# Fitting a minibinder to the sheet face of a peptidylprolyl isomerase

This site on a peptidylprolyl isomerase from Emiliania huxleyi poses a mixed chemical problem. Its strands expose tyrosines, valines and threonines, with lysines, arginines and acidic residues close by. A binder has to cover the nonpolar surface without stranding those charges away from water or a partner.

Target sequence: TAPGFKYKFLREGGGEKPQPFQKVFVHYTGYLTDGTRFDTSYKPSYKADLKGAEEPFGFRLNKGKVISGWEGIVSGMTVGQRVVVYIPPEYAYGEQGAGSKIPPNSPLVFYMELVKL

Starting binder, 85 residues: MSFEEYKKESEYIGESPNSGIFVHEEGEDLLVIFVIFGDLEVYEVEEMEILDEEENRVIYKFKTKDGKTITLVKDGKRVFAKIEN

The predicted pose of the binder on its target:
Amino acid sequence: TAPGFKYKFLREGGGEKPQPFQKVFVHYTGYLTDGTRFDTSYKPSYKADLKGAEEPFGFRLNKGKVISGWEGIVSGMTVGQRVVVYIPPEYAYGEQGAGSKIPPNSPLVFYMELVKL
Amino acid sequence: MSFEEYKKESEYIGESPNSGIFVHEEGEDLLVIFVIFGDLEVYEVEEMEILDEEENRVIYKFKTKDGKTITLVKDGKRVFAKIEN
Repeated sequence: TAPGFKYKFLREGGGEKPQPFQKVFVHYTGYLTDGTRFDTSYKPSYKADLKGAEEPFGFRLNKGKVISGWEGIVSGMTVGQRVVVYIPPEYAYGEQGAGSKIPPNSPLVFYMELVKL
Repeated sequence: MSFEEYKKESEYIGESPNSGIFVHEEGEDLLVIFVIFGDLEVYEVEEMEILDEEENRVIYKFKTKDGKTITLVKDGKRVFAKIEN
């Protein structure tokens, strides 16, 4: 595994493994290390008992569409797996950061679910 | 117990950017996530209670699915925790 990555799978997916260049669909929430949520594929509900109801985020593996840390973790998942991953900045947005929400040199934490292929 | 008593009984974990503790509530999992100097610890939560909440401080108490009790104390940017089996 890449240096500095840490992760914990919460459930076995039991499902199929993605192939190179395959379109995949994930749900996720991204955090800075202080707990600030900067992005999510879930939409908050005004009812606390509702789980995310938004569409999962689709992207094609190995096409540079997402940060390289995502490429690494998602390619090792199976459908149905859920993971928490710590991604060092060199596998995220590096020295540049991203917009107003992700400062330079930010490690990121993601909760991710591989929903379907 | 008072806020200061909870804090005194808890271990200082650190503060951003290299350490933090926070709650994840979206999707199918309720989690307490520890980031400690680039290391990751994750606990699945059975029950969550907010014992104190002010503008710059909060105390959570969690029961984890594996039977632990976690007291989480945030005091400004500083984070303290106590984990009991």

All structures and binding outcomes here were computational predictions, and none was measured. Each round made several swaps in the template, the best design so far, and was compared with it. Swaps always refer to the binder.

## The second strand and the loop after it

Round 1 tried G20S+F22V+E44V, which was predicted to be harmful. On the binder's second strand, F22 had lain against target Y31, T33, G35 and V109, whereas the smaller valine reached only Y31. E44V, on the fourth strand, removed a salt bridge to target R11. The new serine hydrogen-bonded to the backbone of target T33, apparently too little compensation, and the starting design remained the template.

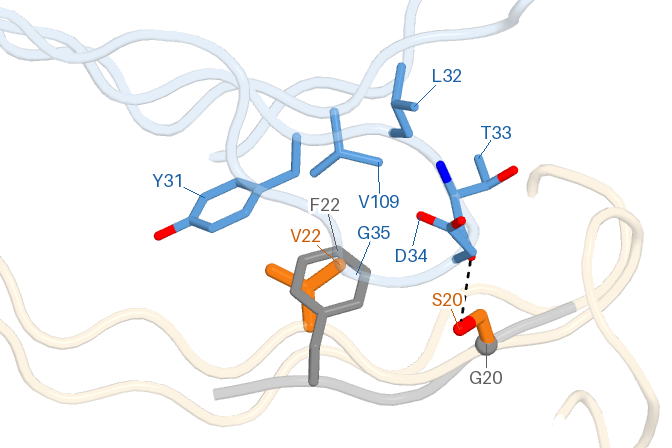
F22V and G20S beside target Y31, T33, D34, G35 and V109, with old side chains in gray, new ones in orange and target residues in blue. Here and below, any dashes link polar atoms that lie close in one sampled model; the discussion ignores those that don't recur across predictions.

In round 2, E26I+M48K+D52E+T71I was predicted to be helpful and became the template. Only position 26, in a binder loop, made steady contact with the target. Its glutamate had hydrogen-bonded to target T29 and T40 and paired with R37; isoleucine instead packed against target T29, T40 and Y42. Threonine methyls and a tyrosine ring can suit a nonpolar neighbor, although the other swaps may have contributed.

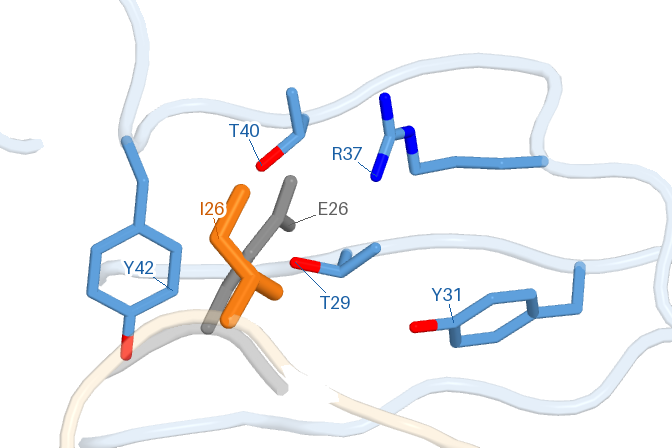
E26I among target T29, R37, T40 and Y42.

Round 3 brought I21G+E28D, a pair predicted to be helpful and also carried forward. In the same loop, the shorter aspartate kept the salt bridge to target R82 and no longer sat close to target E113, plausibly easing repulsion. Position 21 only grazed the target before and after. Elsewhere, binder S16 and P17 settled against target D34 and P107, respectively, while binder D29 exchanged some packing for a salt bridge to target R11.

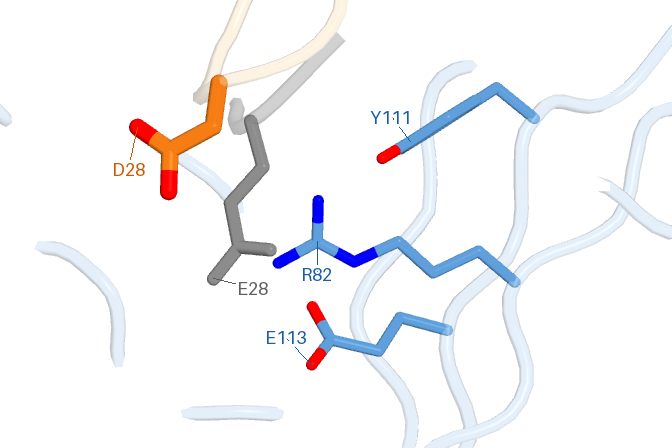
E28D near target R82, Y111 and E113.

For round 4, F22H+I26T+D28S+D29L, the predicted effect was harmful. The binder's loop lost its salt bridges to target R82 and R11 and its hydrogen bond to Y111, a likely cost beside such a basic patch. Histidine at 22 bonded to the backbone of target L32 but let go of V109, and threonine at 26 bonded to target T29 but covered less surface. The template stood.

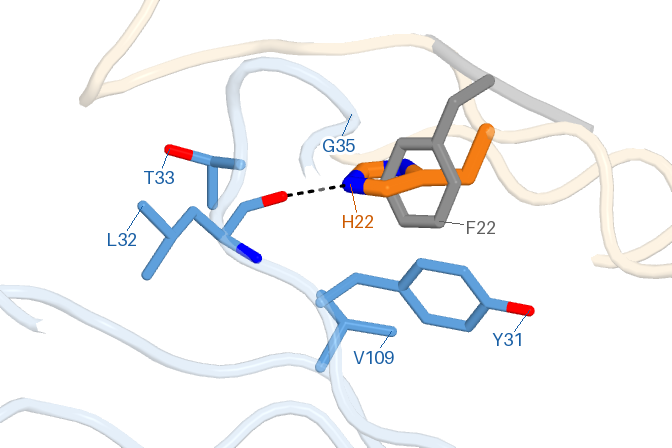
F22H beside target Y31, L32, T33, G35 and V109.

## The third and fourth strands

Round 5's L31M+G38A+L40I was predicted to be harmful and was dropped. On the binder's fourth strand, L40 had nestled among target K6, Y7, V84, V85 and Y86. Isoleucine, which branches nearer the backbone, gained target K8 but lost V85 and Y86, and binder D39 lost its salt bridge to target K6. Methionine at 31 kept leucine's partners, and alanine at 38 touched target Y86. Side-chain shape at 40 may therefore have mattered.

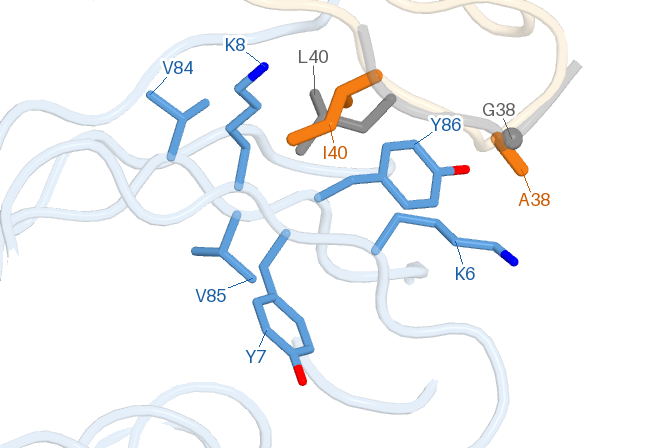
L40I and G38A near target K6, Y7, K8, V84, V85 and Y86.

L40Q+K74E, in round 6, was predicted to be very harmful. Glutamine hydrogen-bonded to the backbone of target V84 but gave up leucine's packing on K6, Y7 and V85. On the binder's seventh strand, K74 had bonded to the backbone of target D34, and glutamate made no lasting contact. Either loss could explain why this variant was rejected.

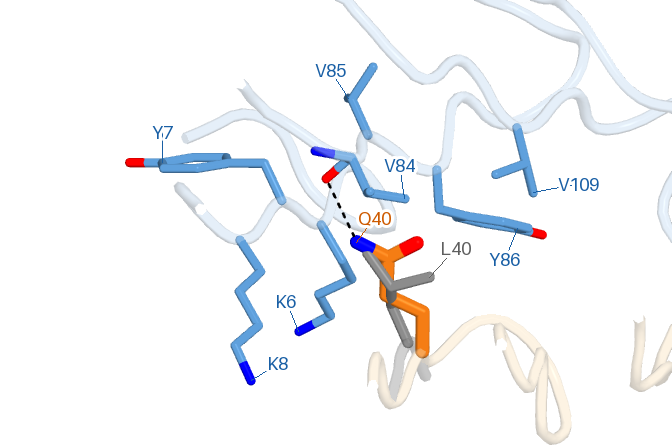
L40Q against target K6, Y7, V84, V85 and Y86.

Round 7 combined S19F+E25K+I33F+L40H and was predicted to be strongly harmful. No reliable binding arrangement emerged, so the new contacts could not be read. In the template, which was kept, binder S19 and E25 were peripheral, while I33 on the third strand rested on target V84 and V109. Rigid rings at 33 and 40 may have fitted poorly where aliphatic chains had sat.

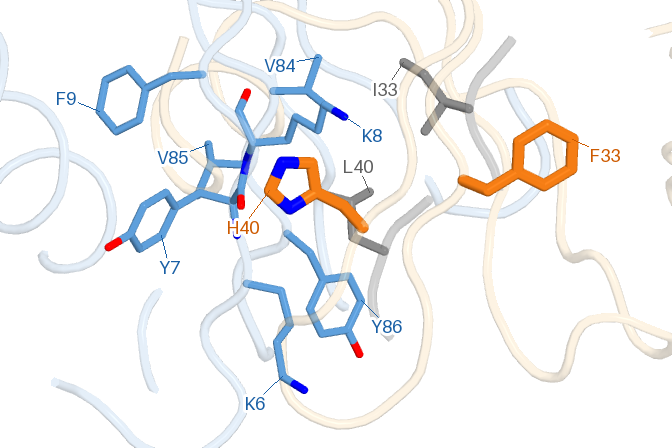
L40H and I33F, overlaid on the template's pose, near target K6, Y7, V84, V85 and Y86.

With D28N+I33T+L40T, round 8 was also predicted to be very harmful, and the binder's placement was again uncertain. Asparagine removed the charge that had paired with target R82, and the threonines put small, polar side chains where nonpolar ones had covered target V84. These were plausible costs, but could not be separated. The template was unchanged.

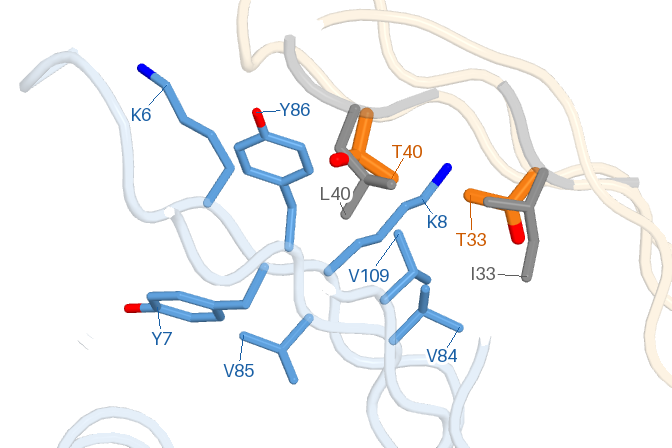
L40T and I33T near target K6, Y7, V84, V85, Y86 and V109.

## Around target Y31 and Y42

Round 9 tested S16V+F22H+I26E, predicted to be harmful and not retained. Glutamate at 26 recovered its hydrogen bonds to target T29 and T40 and its salt bridge to R37. However, histidine at 22 missed target T33 and V109, and valine at 16 lost touch with target D34. Restored polar contacts did not appear to offset the thinner packing.

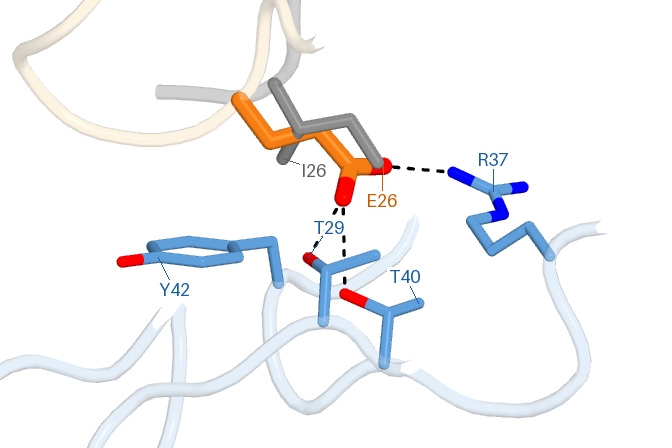
I26E among target T29, R37, T40 and Y42.

A very harmful effect was predicted for round 10, G20L+F22T+I26L+L31M. Threonine at 22 merely brushed target Y31 and G35, leaving much of the phenyl ring's footprint vacant. Leucine at 26 kept target Y42 and reached Y111, but left T29, R37 and T40. Leucine at 20 added packing on target T33, and methionine at 31 still met target L10 and Y111, yet neither saved the variant.

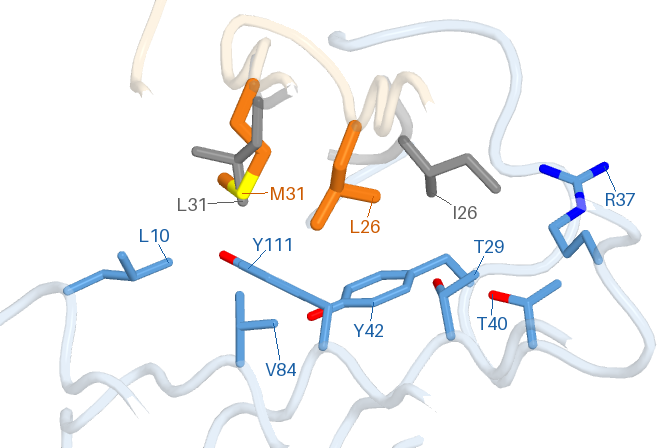
I26L and L31M near target L10, T29, R37, T40, Y42 and Y111.

In round 11, I26D+I33L+L72V was predicted to be harmless, though with no gain to displace the template. Aspartate at 26 replaced much of isoleucine's packing with hydrogen bonds to target T29 and T40 and a salt bridge to R37. Leucine at 33 held target V84 but not V109, and position 72 stayed off the interface. This suggested that position 26 could accept either polar or nonpolar chemistry.

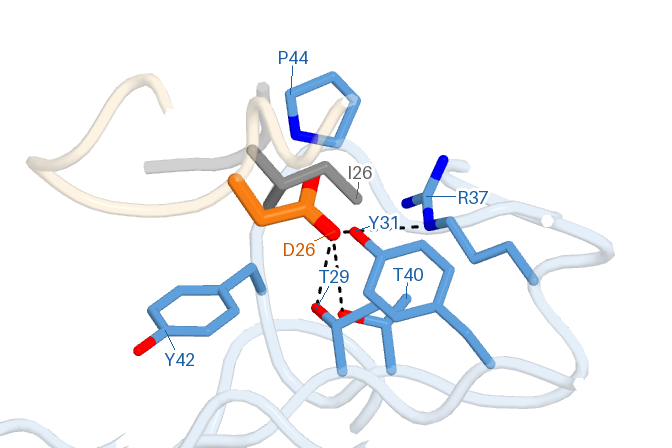
I26D among target T29, R37, T40 and Y42.

## Both flanks of the sheet

Round 12 made F22S+V35T+D39E, predicted to be severely harmful, and gave no trustworthy model of the complex. Serine removed the ring at 22, threonine added a hydroxyl where binder V35 had packed on target T33 and Y86, and glutamate lengthened the partner of target K6. Losing the ring was the largest chemical change, but its share of the damage was unknown. Nothing was carried forward.

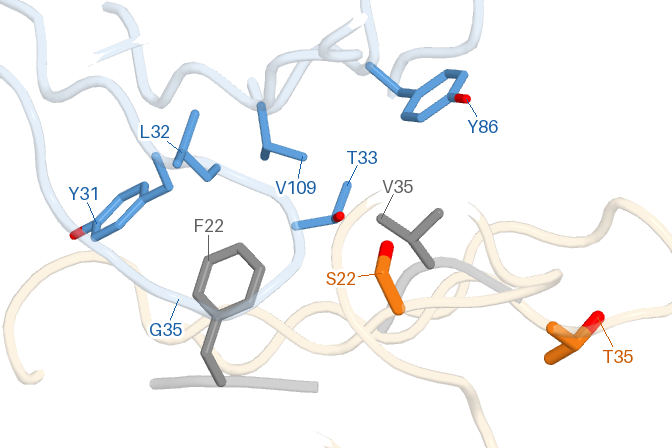
F22S and V35T, overlaid on the template's pose, near target Y31, T33, G35, Y86 and V109.

Round 13's F22Q+D39Y was likewise predicted to be very harmful and was set aside. Glutamine reached target Y31 and G35 but not T33 or V109. Tyrosine at 39 gave up the salt bridge to target K6 and found no steady replacement, while binder L40 slipped off target Y86. Both flanks thus appeared to loosen together.

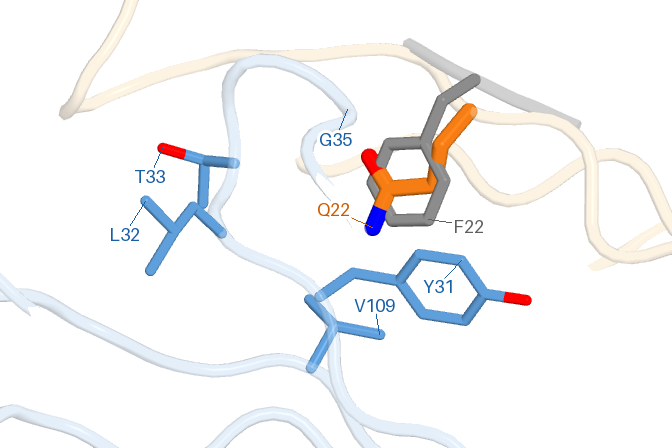
F22Q beside target Y31, T33, G35 and V109.

F22S+D39E+E44T+K74R followed in round 14 and was predicted to be strongly harmful. The binder shifted on the target, with serine at 22 only skimming target G35 and threonine at 44 losing the salt bridge to target R11. Glutamate at 39 still paired with target K6, and arginine at 74 still bonded to the backbone of target D34. Suspicion therefore fell mainly on the swaps at 22 and 44, and the template stayed.

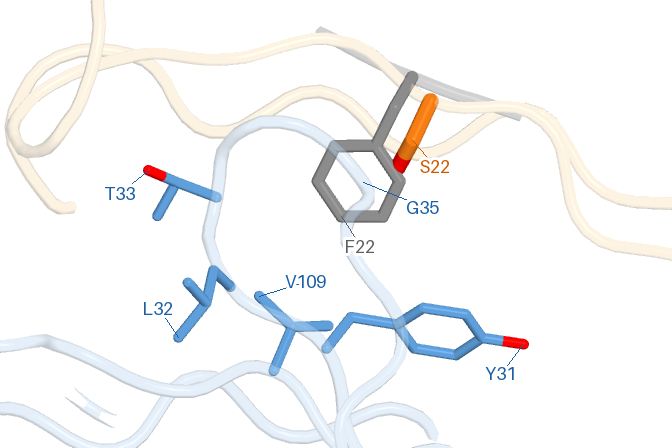
F22S beside target Y31, T33, G35 and V109.

## Around target R82 and Y111

Round 15 introduced S16A+D28Y+A81R, which was predicted to be helpful and became the template. Tyrosine at 28 traded the salt bridge to target R82 for packing against R82 and E113, and its backbone hydrogen-bonded to target Y111. A neutral ring can plausibly lie along both charged side chains without repelling either, and binder D29 still supplied R82 with a counter-charge. Alanine at 16 stayed on target D34 and arginine at 81 made no steady contact, so tyrosine was the likeliest contributor, though it was not tested alone.

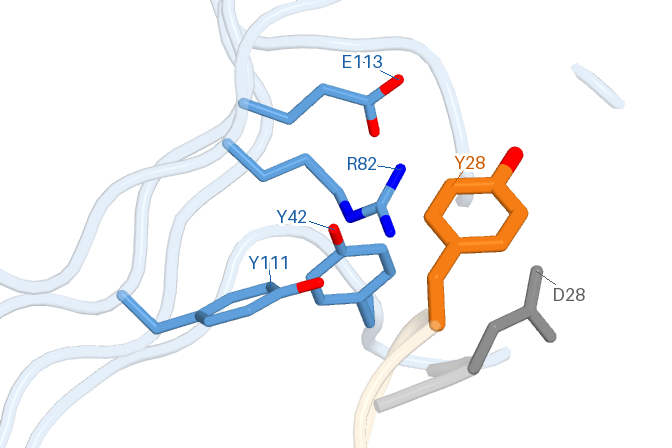
D28Y near target Y42, R82, Y111 and E113.

For round 16, F22Y+D29V+I33V+V35L, the prediction was very harmful. Tyrosine at 22 kept phenylalanine's partners and added a hydrogen bond to the backbone of target T33, and leucine at 35 kept valine's partners. Valine at 29, however, lost the salt bridge to target R82, the hydrogen bond to Y111 and the packing on L10. Valine at 33 fell short of target V109, and binder H24 no longer packed on target Y31. Those losses offered the readier explanation, and the variant was discarded.

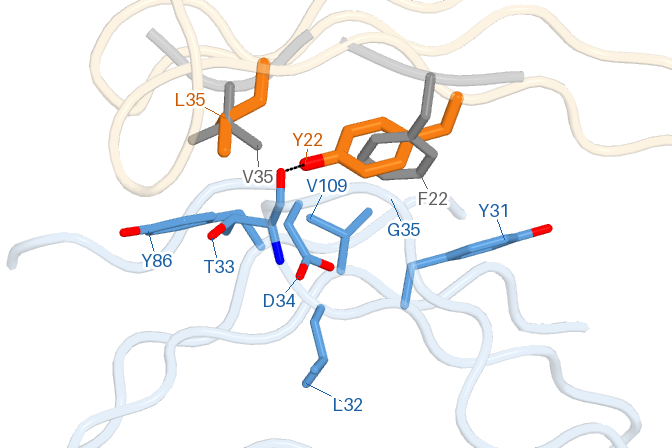
F22Y and V35L near target Y31, T33, G35, Y86 and V109.

## What the target wants from a binder

The best design came from round 15 and carried S16A+I21G+E26I+E28Y+M48K+D52E+T71I+A81R relative to the start. It was predicted to bind far better, with a confidently modelled interface.

Final binder: MSFEEYKKESEYIGEAPNSGGFVHEIGYDLLVIFVIFGDLEVYEVEEKEILEEEENRVIYKFKTKDGKTIILVKDGKRVFRKIEN

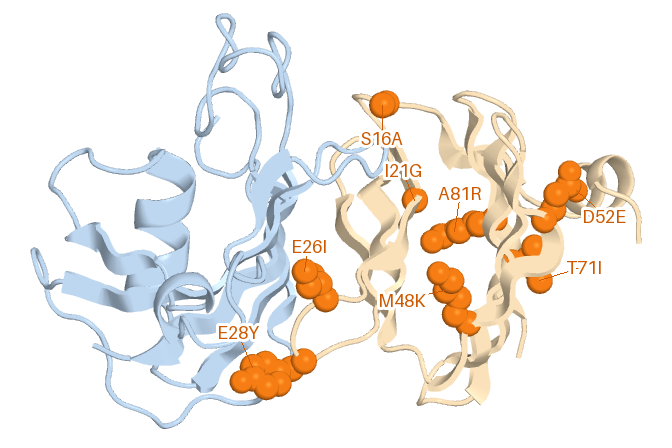
The final complex, with the target in pale blue, the binder in pale orange and side chains that differ from the start as orange spheres.

The predictions favored phenylalanine at binder position 22, spanning target Y31, T33, G35 and V109, and leucine at 40, against target K6, Y7 and V84 through Y86. Every round that replaced either fared worse, although other swaps always came along. Between them, the best design held aliphatic side chains at 31, 33, 35 and 42, and H24 hydrogen-bonded to target Y31.

Around that core, the models favored acids at binder positions 29, 39 and 44, facing target R82, K6 and R11, respectively. Position 28 did best as tyrosine between target R82 and E113, while 26 accommodated isoleucine or aspartate. The predictions argued against small or polar replacements at 22 and 40, against stripping the acids from the target's basic rim, and against counting on a new hydrogen bond to repay lost packing.